The target is a DUF5666 domain-containing protein from Myxococcota.

Target sequence: MGRRMRLVAASSLGLGFGFGVALVPAVAQQEKAPQGEMEVTGPVTNLSGTCPSLQFTIATQQVTTDANTEFDDGTCDAIVNGLAVEVEGMVGSDGVLAAEEVDLKVD

Starting binder: SVRVRFRFFFDDGSEMTETVFFDENGKPFASKIHTDSKGNTWEFNVFEEDGRMRYTLVRRPAQ

Predicted structure:
């Protein structure tokens, strides 16, 4: 750690601000980002993983599934690259769609 | 064909929905501005980064 000034006020449980009052960071406008729902339909590509925990892409959208994901009109094991699916779920700040439901579109 | 749609729910009970378009090179695009009942403006944009679709939703400060 080679810092020459680090402990000017040791009175902190975590008082890294070290001044008795939180000096204002510029914008405390933290309205938390709204939660996003996402619906994506298209062919599965780049499939990997083992059911029920799969990872795949539709177009440029990364999707993951898990044991809580509902699979409709087929089973998880029927998902293969090229199969058209519709996925609904929540998208996180990392841009990954955590699938709540995957509907297999067989024509 | 590929279809992608986002829906966001805001603290004032309003919501925004926007469909993503894909250009001739397959790149995703969406751009929309939402104003909530408190006067906040939210800019929504979808783009590709590192081969993955990503979005931003940014609040603009009140004038």
């Amino acid at each position: 750690m080679g810092r020459r000034m680090r402990l000017v006020a040791a009175s902190s449980l975590g008082l890294g601000f070290g001044f008795g009052v939180a000096l204002v960071p510029a914008v405390a406008q933290q309205e938390k980002a709204p939660q996003g729902e996402m619906e994506v339909t298209g062919p599965v590509t780049n499939l990997s993983g083992t059911c029920p925990s799969l990872q795949f892409t539709i177009a440029t959208q990364q999707v993951t599934t898990d044991a809580n994901t509902e699979f409709d009109d087929g089973t998880c094991d029927a998902i293969v690259n090229g199969l058209a699916v519709e996925v609904e779920g929540m998208v996180g700040s990392d841009g990954v769609l955590a699938a709540e439901e995957v509907d297999l579109k067989v024509d | 064909s590929v279809r992608v749609r986002f829906r966001f729910f805001f603290d004032d009970g309003s919501e925004m929905t926007e469909t993503v378009f894909f250009d001739e090179n397959g790149k995703p695009f969406a751009s929309k501005i939402h104003t909530d009942s408190k006067g906040n403006t939210w800019e929504f944009n979808v783009f590709e980064e590192d081969g993955r679709m990503r979005y931003t939703l940014v609040r603009r400060p009140a004038q």

All structures and effects described here are computed predictions, not measurements.

## Trial 1: position 38

Is it true that K38->N in the binder impairs recognition of the target? No, predicted recognition stays about steady. This loop lysine has no stable target contact. Asparagine adds a hydrogen bond to target Q30 without evident benefit, so the starting design remains the parent sequence.

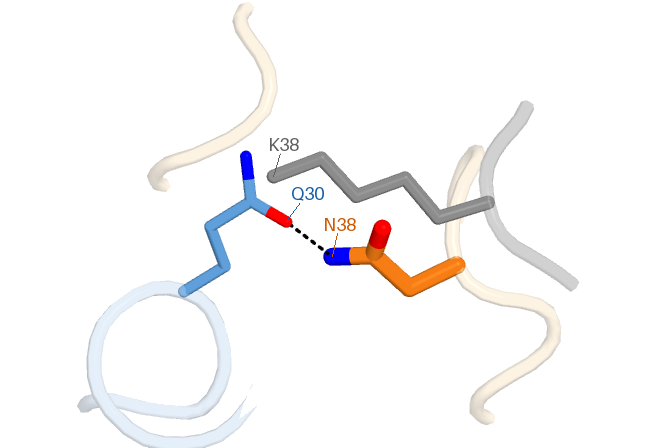
K38->N beside target Q30, with the old side chain gray, the new one orange and target residues blue. Dashes in these pictures mark polar contacts in a single prediction; a bond that most other predictions lack is treated as absent in the text.

## Trial 2: position 53

How does M53->T affect complex formation? It is predicted to be strongly disfavoured. M53, in the binder's sixth strand, forms a backbone hydrogen bond with target T60 and rests against T60 and Q61. With threonine, no reliable binding arrangement emerges, perhaps because its short, branched side chain cannot fill the same space.

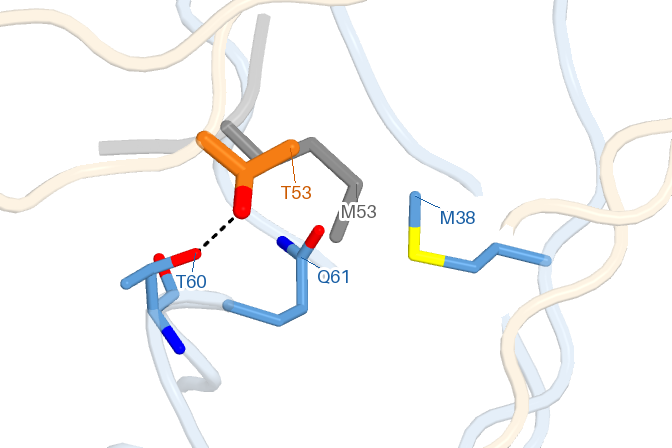
M53->T with target M38, T60 and Q61.

## Trial 3: position 5

Will the target be bound less tightly after R5->V? Yes, much less tightly in the prediction. R5, in the binder's first strand, holds target E39 through both backbone hydrogen bonding and a salt bridge. The valine variant cannot be placed confidently. Valine suits strands, so the missing charge is the likelier cause.

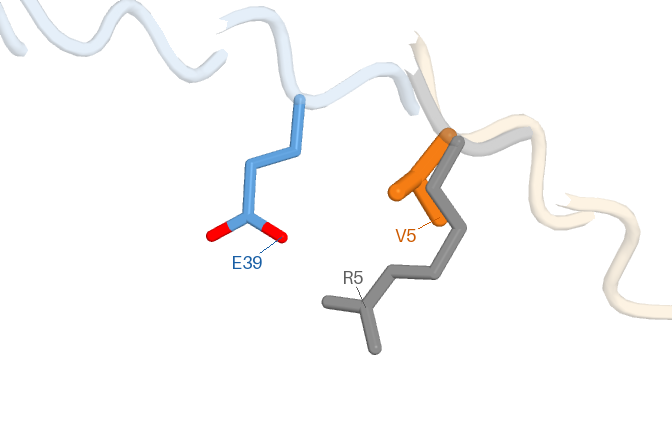
R5->V near target E39, with the variant overlaid on the parent's pose.

## Trial 4: position 42

What is the likely effect of W42->F? A loss in binding is predicted. The tryptophan, in the binder's fifth strand, lies against target P34, and phenylalanine leaves the placement uncertain. Proline stacks well on aromatic rings, and the larger ring system may cover it better.

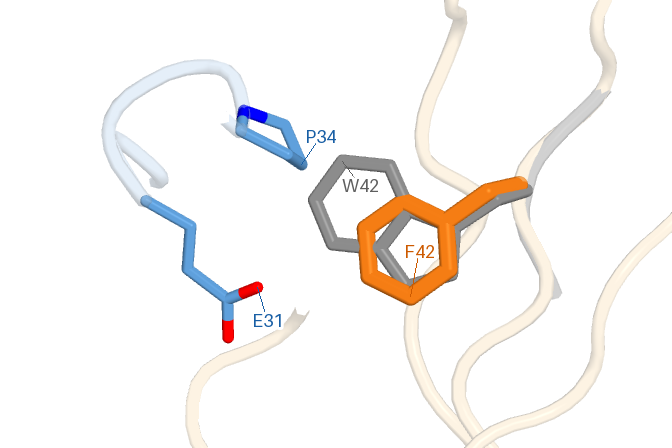
W42->F near target E31 and P34, with the variant overlaid on the parent's pose.

## Trial 5: position 9

Does F9->R compromise binding? No, it greatly strengthens predicted binding. In the binder's first strand, F9 only grazes target P34, Q35 and E37. Arginine lies along E37 and forms a salt bridge with it, while binder F8 gains contact with target Q35. A positive charge appears to suit this acidic strand. The variant becomes the parent sequence.

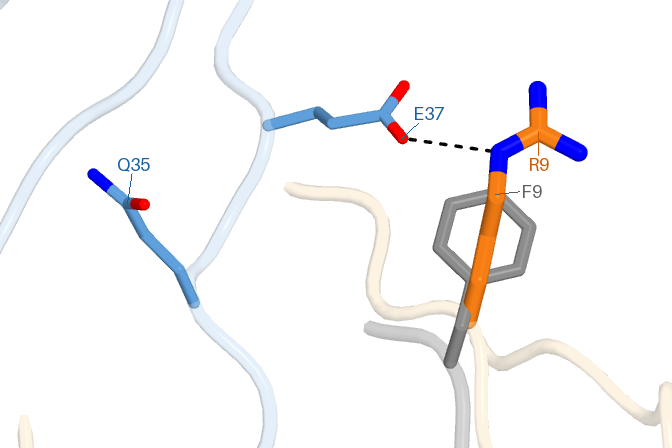
F9->R with target Q35 and E37.

## Trial 6: position 5

Would R5->E impair recognition? Yes, predicted recognition is severely impaired. Glutamate cannot keep the arginine's salt bridge to target E39, and no dependable pose is found. Like charges may repel here, but since neutral valine also fares badly, losing the arginine may be explanation enough.

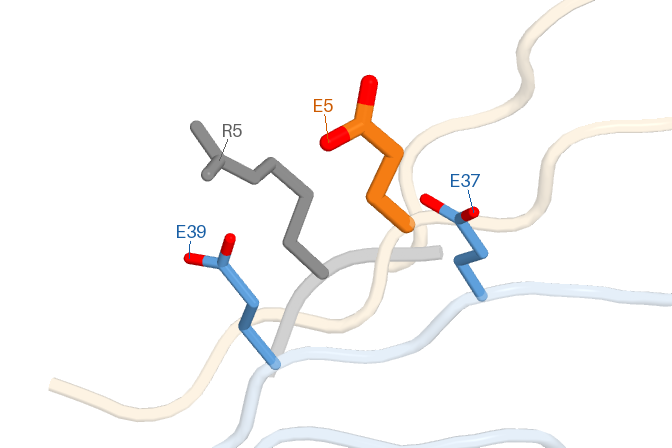
R5->E with target E37 and E39.

## Trial 7: positions 8 and 11

What does F8->M/D11->E do to complex formation? The complex is predicted to be far less favoured. Binder F8 covers target P34, Q35 and G36, whereas methionine keeps only G36, and the binder shifts. Loop residue D11 sits near the like-charged target E31, while glutamate has no stable contact. Losing the flat ring is a plausible cause, but the two substitutions are not separated.

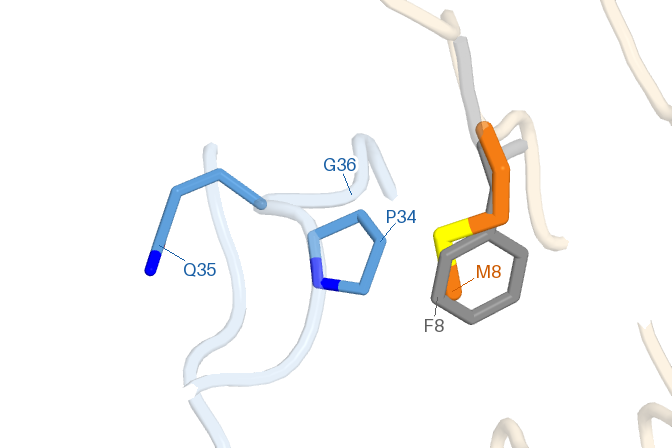
F8->M with target P34, Q35 and G36.

## Trial 8: position 38

Is the target held less tightly after K38->R? No, it is predicted to be held more tightly. In the current parent sequence, binder K38 forms a salt bridge with target E31, whereas arginine merely brushes target V27, A28, Q29 and Q30. These contacts do not explain the gain. The substitution is carried forward alongside F9->R.

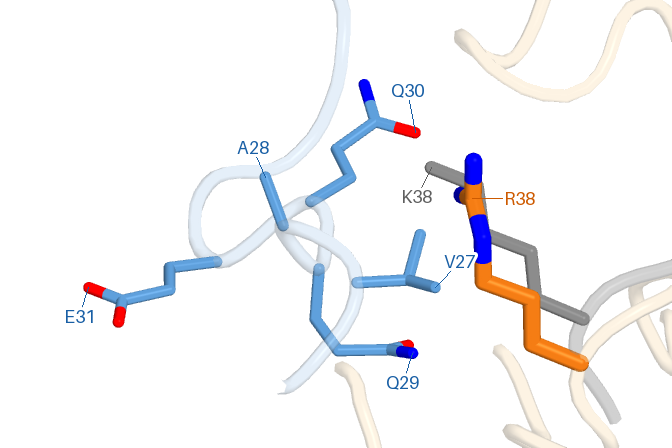
K38->R with target V27, A28, Q29, Q30 and E31.

## Trial 9: position 54

What should we expect from R54->E? A large loss in binding is predicted. R54, in the binder's sixth strand, hydrogen-bonds to the backbone of target S93. With glutamate the pose shifts, leaving it faintly touching target G2, R3 and R4. Binder F8, R9 and W42 lose their packing against target Q35, E37 and K32, respectively. Glutamate cannot donate arginine's side-chain hydrogen bonds, which may unsettle the pose.

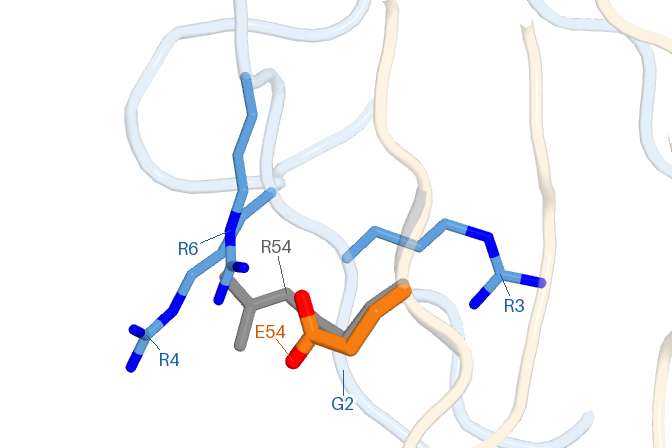
R54->E with target G2, R3, R4 and R6, with the parent overlaid on the variant's pose.

## Trial 10: positions 11 and 40

Is binding compromised by D11->H/N40->F? Yes, predicted binding weakens. Binder D11 now rests on target Q30 and hydrogen-bonds to it through the backbone, while N40, in the fifth strand, skims target Q29. Neither replacement keeps a stable contact. Binder V4 gains target M38, but binder R9 loses its packing on target E37. Either substitution could be responsible.

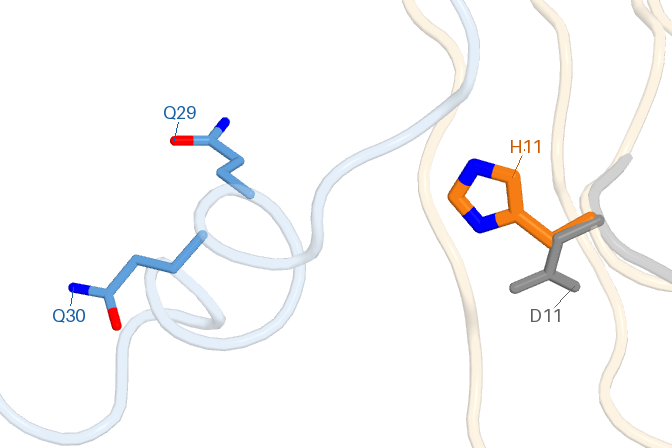
D11->H with target Q29 and Q30.

## Trial 11: position 59

Is it true that R59->Y impairs recognition? Yes, the prediction shows a large impairment. R59, in the binder's sixth strand, hydrogen-bonds to the backbone of target Q30, while tyrosine only grazes target V27. Binder R9's packing on target E37 and binder R54's bond to target S93 also disappear. This polar target loop seems to prefer a long, flexible hydrogen-bond donor.

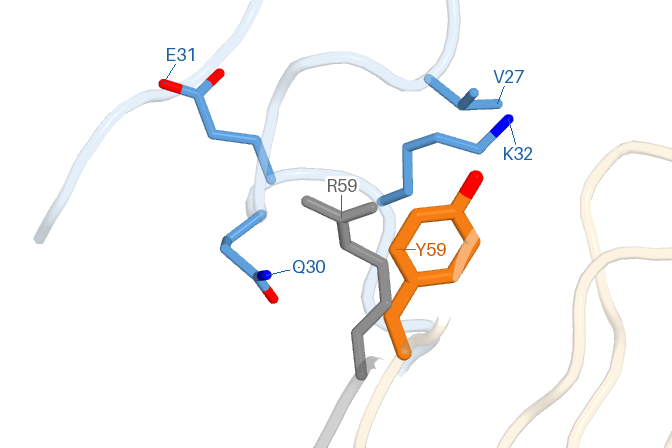
R59->Y with target V27, Q30, E31 and K32.

## Trial 12: position 55

How does complex formation respond to Y55->F? It is predicted to be disfavoured. In the binder's sixth strand, phenylalanine keeps tyrosine's contact with target V91 and adds G92. However, binder R9, F10 and W42 lose their packing against target E37, P34 and A33, respectively. Only a hydroxyl is removed, so it may help to seat the binder.

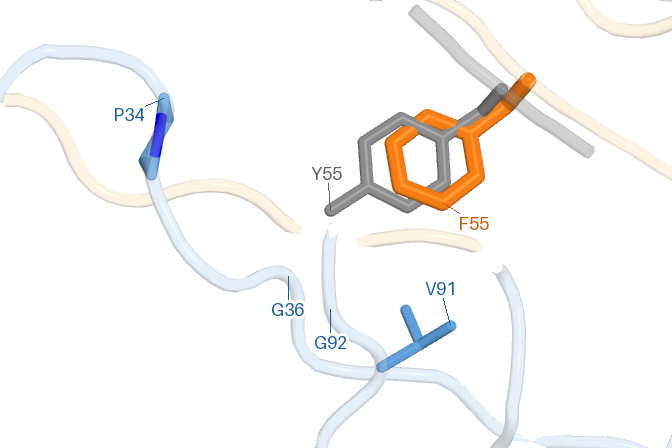
Y55->F with target P34, G36, V91 and G92.

## Trial 13: positions 2 and 3

Will V2->S/R3->N loosen the hold on the target? Yes, a looser hold is predicted. Binder V2 rests against target A59, but serine makes only glancing contacts there and nearby. Asparagine preserves position 3's backbone hydrogen bond to target T41. Elsewhere, binder V4 gains target M38 and binder R38 pairs with target E31, though binder D36 brings a like charge close. Binder M53 loses its bond to target T60, and binder L57 leaves target A33. Reduced hydrophobic packing may matter, but neither substitution is tested alone.

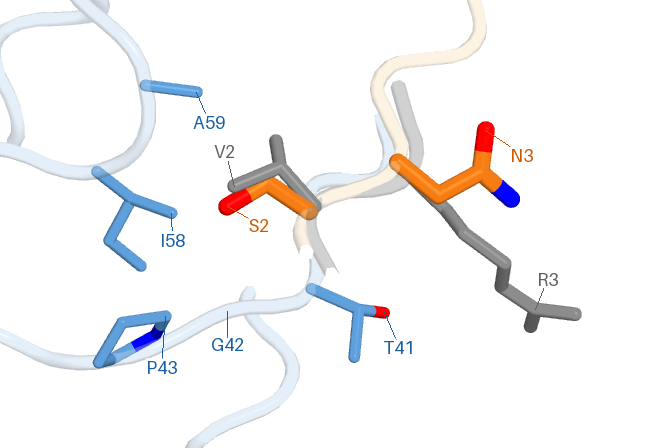
V2->S/R3->N with target T41, G42, P43, I58 and A59.

## Trial 14: positions 10 and 57

What is the likely effect of F10->Y/L57->F? Predicted binding falls sharply. Both binder strand positions still touch target P34, position 57 keeps target A33, and binder V4 gains target M38. Yet binder R7 and R9 stop packing against target E37, and R9 loses its salt bridge. Extra bulk around the proline may disturb the neighbouring strand, though the share of each substitution is unknown.

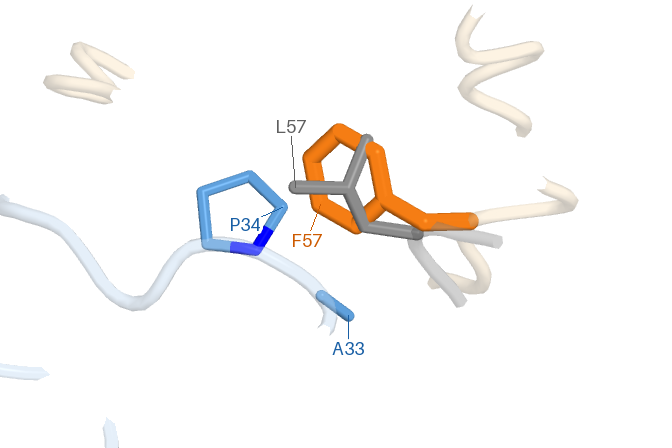
L57->F with target A33 and P34.

## Trial 15: positions 6 and 62

Does F6->Y/A62->P compromise binding? No, it is predicted to strengthen it. Tyrosine in the binder's first strand sits against target M38 and V91, just as phenylalanine does. Position 62, in the binder's tail, has no stable target contact either way, and binder M53 loses touch with target Q61. The contacts neither explain the gain nor show which substitution supplies it. Both enter the parent sequence.

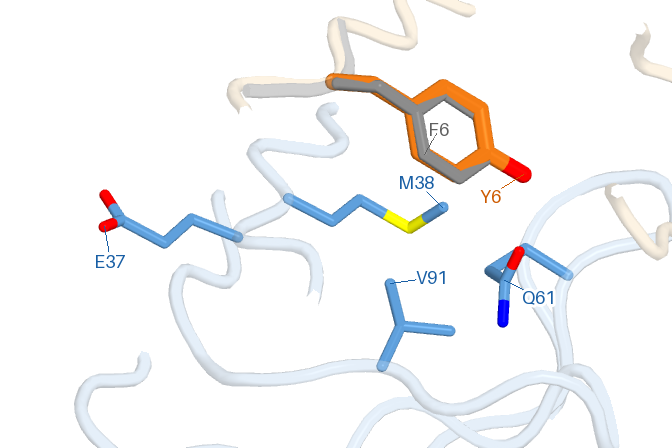
F6->Y with target E37, M38, Q61 and V91.

## Trial 16: position 52

Would R52->W impair recognition? Yes, predicted recognition is much poorer. Both side chains lie against target Q62 from the binder's sixth strand, but with tryptophan, binder R9 loses its packing on target E37. Added bulk or lost charge may be responsible, though the contacts say little about so large an effect. The parent sequence is unchanged.

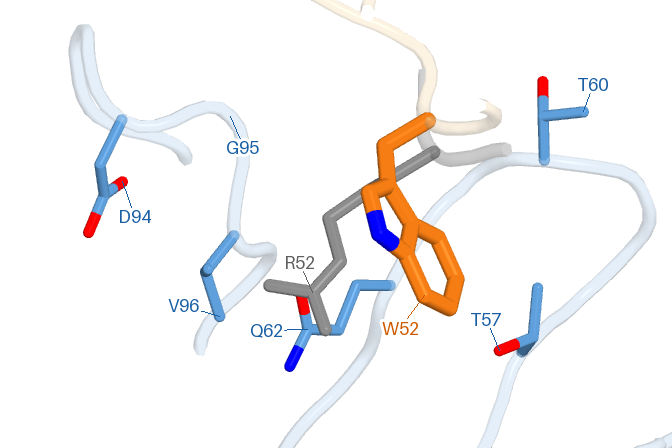
R52->W with target T57, T60, Q62, D94, G95 and V96.

## The resulting design

The best design overall comes from trial 15 and carries F6->Y/F9->R/K38->R/A62->P. Its interface is confidently modelled, and it is predicted to bind far better than the starting design.

Final binder: SVRVRYRFRFDDGSEMTETVFFDENGKPFASKIHTDSRGNTWEFNVFEEDGRMRYTLVRRPPQ

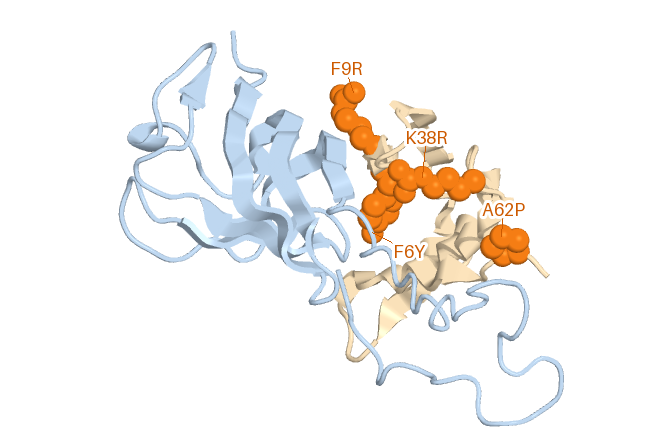
The whole final complex, with the target pale blue, the binder pale orange and side chains that differ from the start as orange spheres.

## What this target wants

The predictions favour a binder strand whose positions 3, 5 and 7 pair through the backbone with target T41, E39 and E37. Arginines at binder positions 5, 7 and 9 meet the two glutamates, and many poorer variants lose R9's packing on E37.

Hydrophobic and aromatic side chains supply the packing. Binder V2 meets target A59, binder V4 and Y6 cover target M38, V40 and V91, and binder F8, F10, W42 and L57 surround target P34. Binder M53 sits on target T60, while binder Y55 hydrogen-bonds to the backbone of target V91 in the final model, consistent with a role for its hydroxyl.

Arginine is also favoured at binder positions 38, 52, 54 and 59. In the final model, these respectively form a salt bridge with target E31, rest on target Q62, and hydrogen-bond to the backbones of target S93 and Q29.

The predictions argue against removing the positive charge at binder position 5, placing an acid at 54, putting aromatics at 52 or 59, and trimming W42, M53 or Y55. Enlarging binder positions 10 and 57 together is also disfavoured.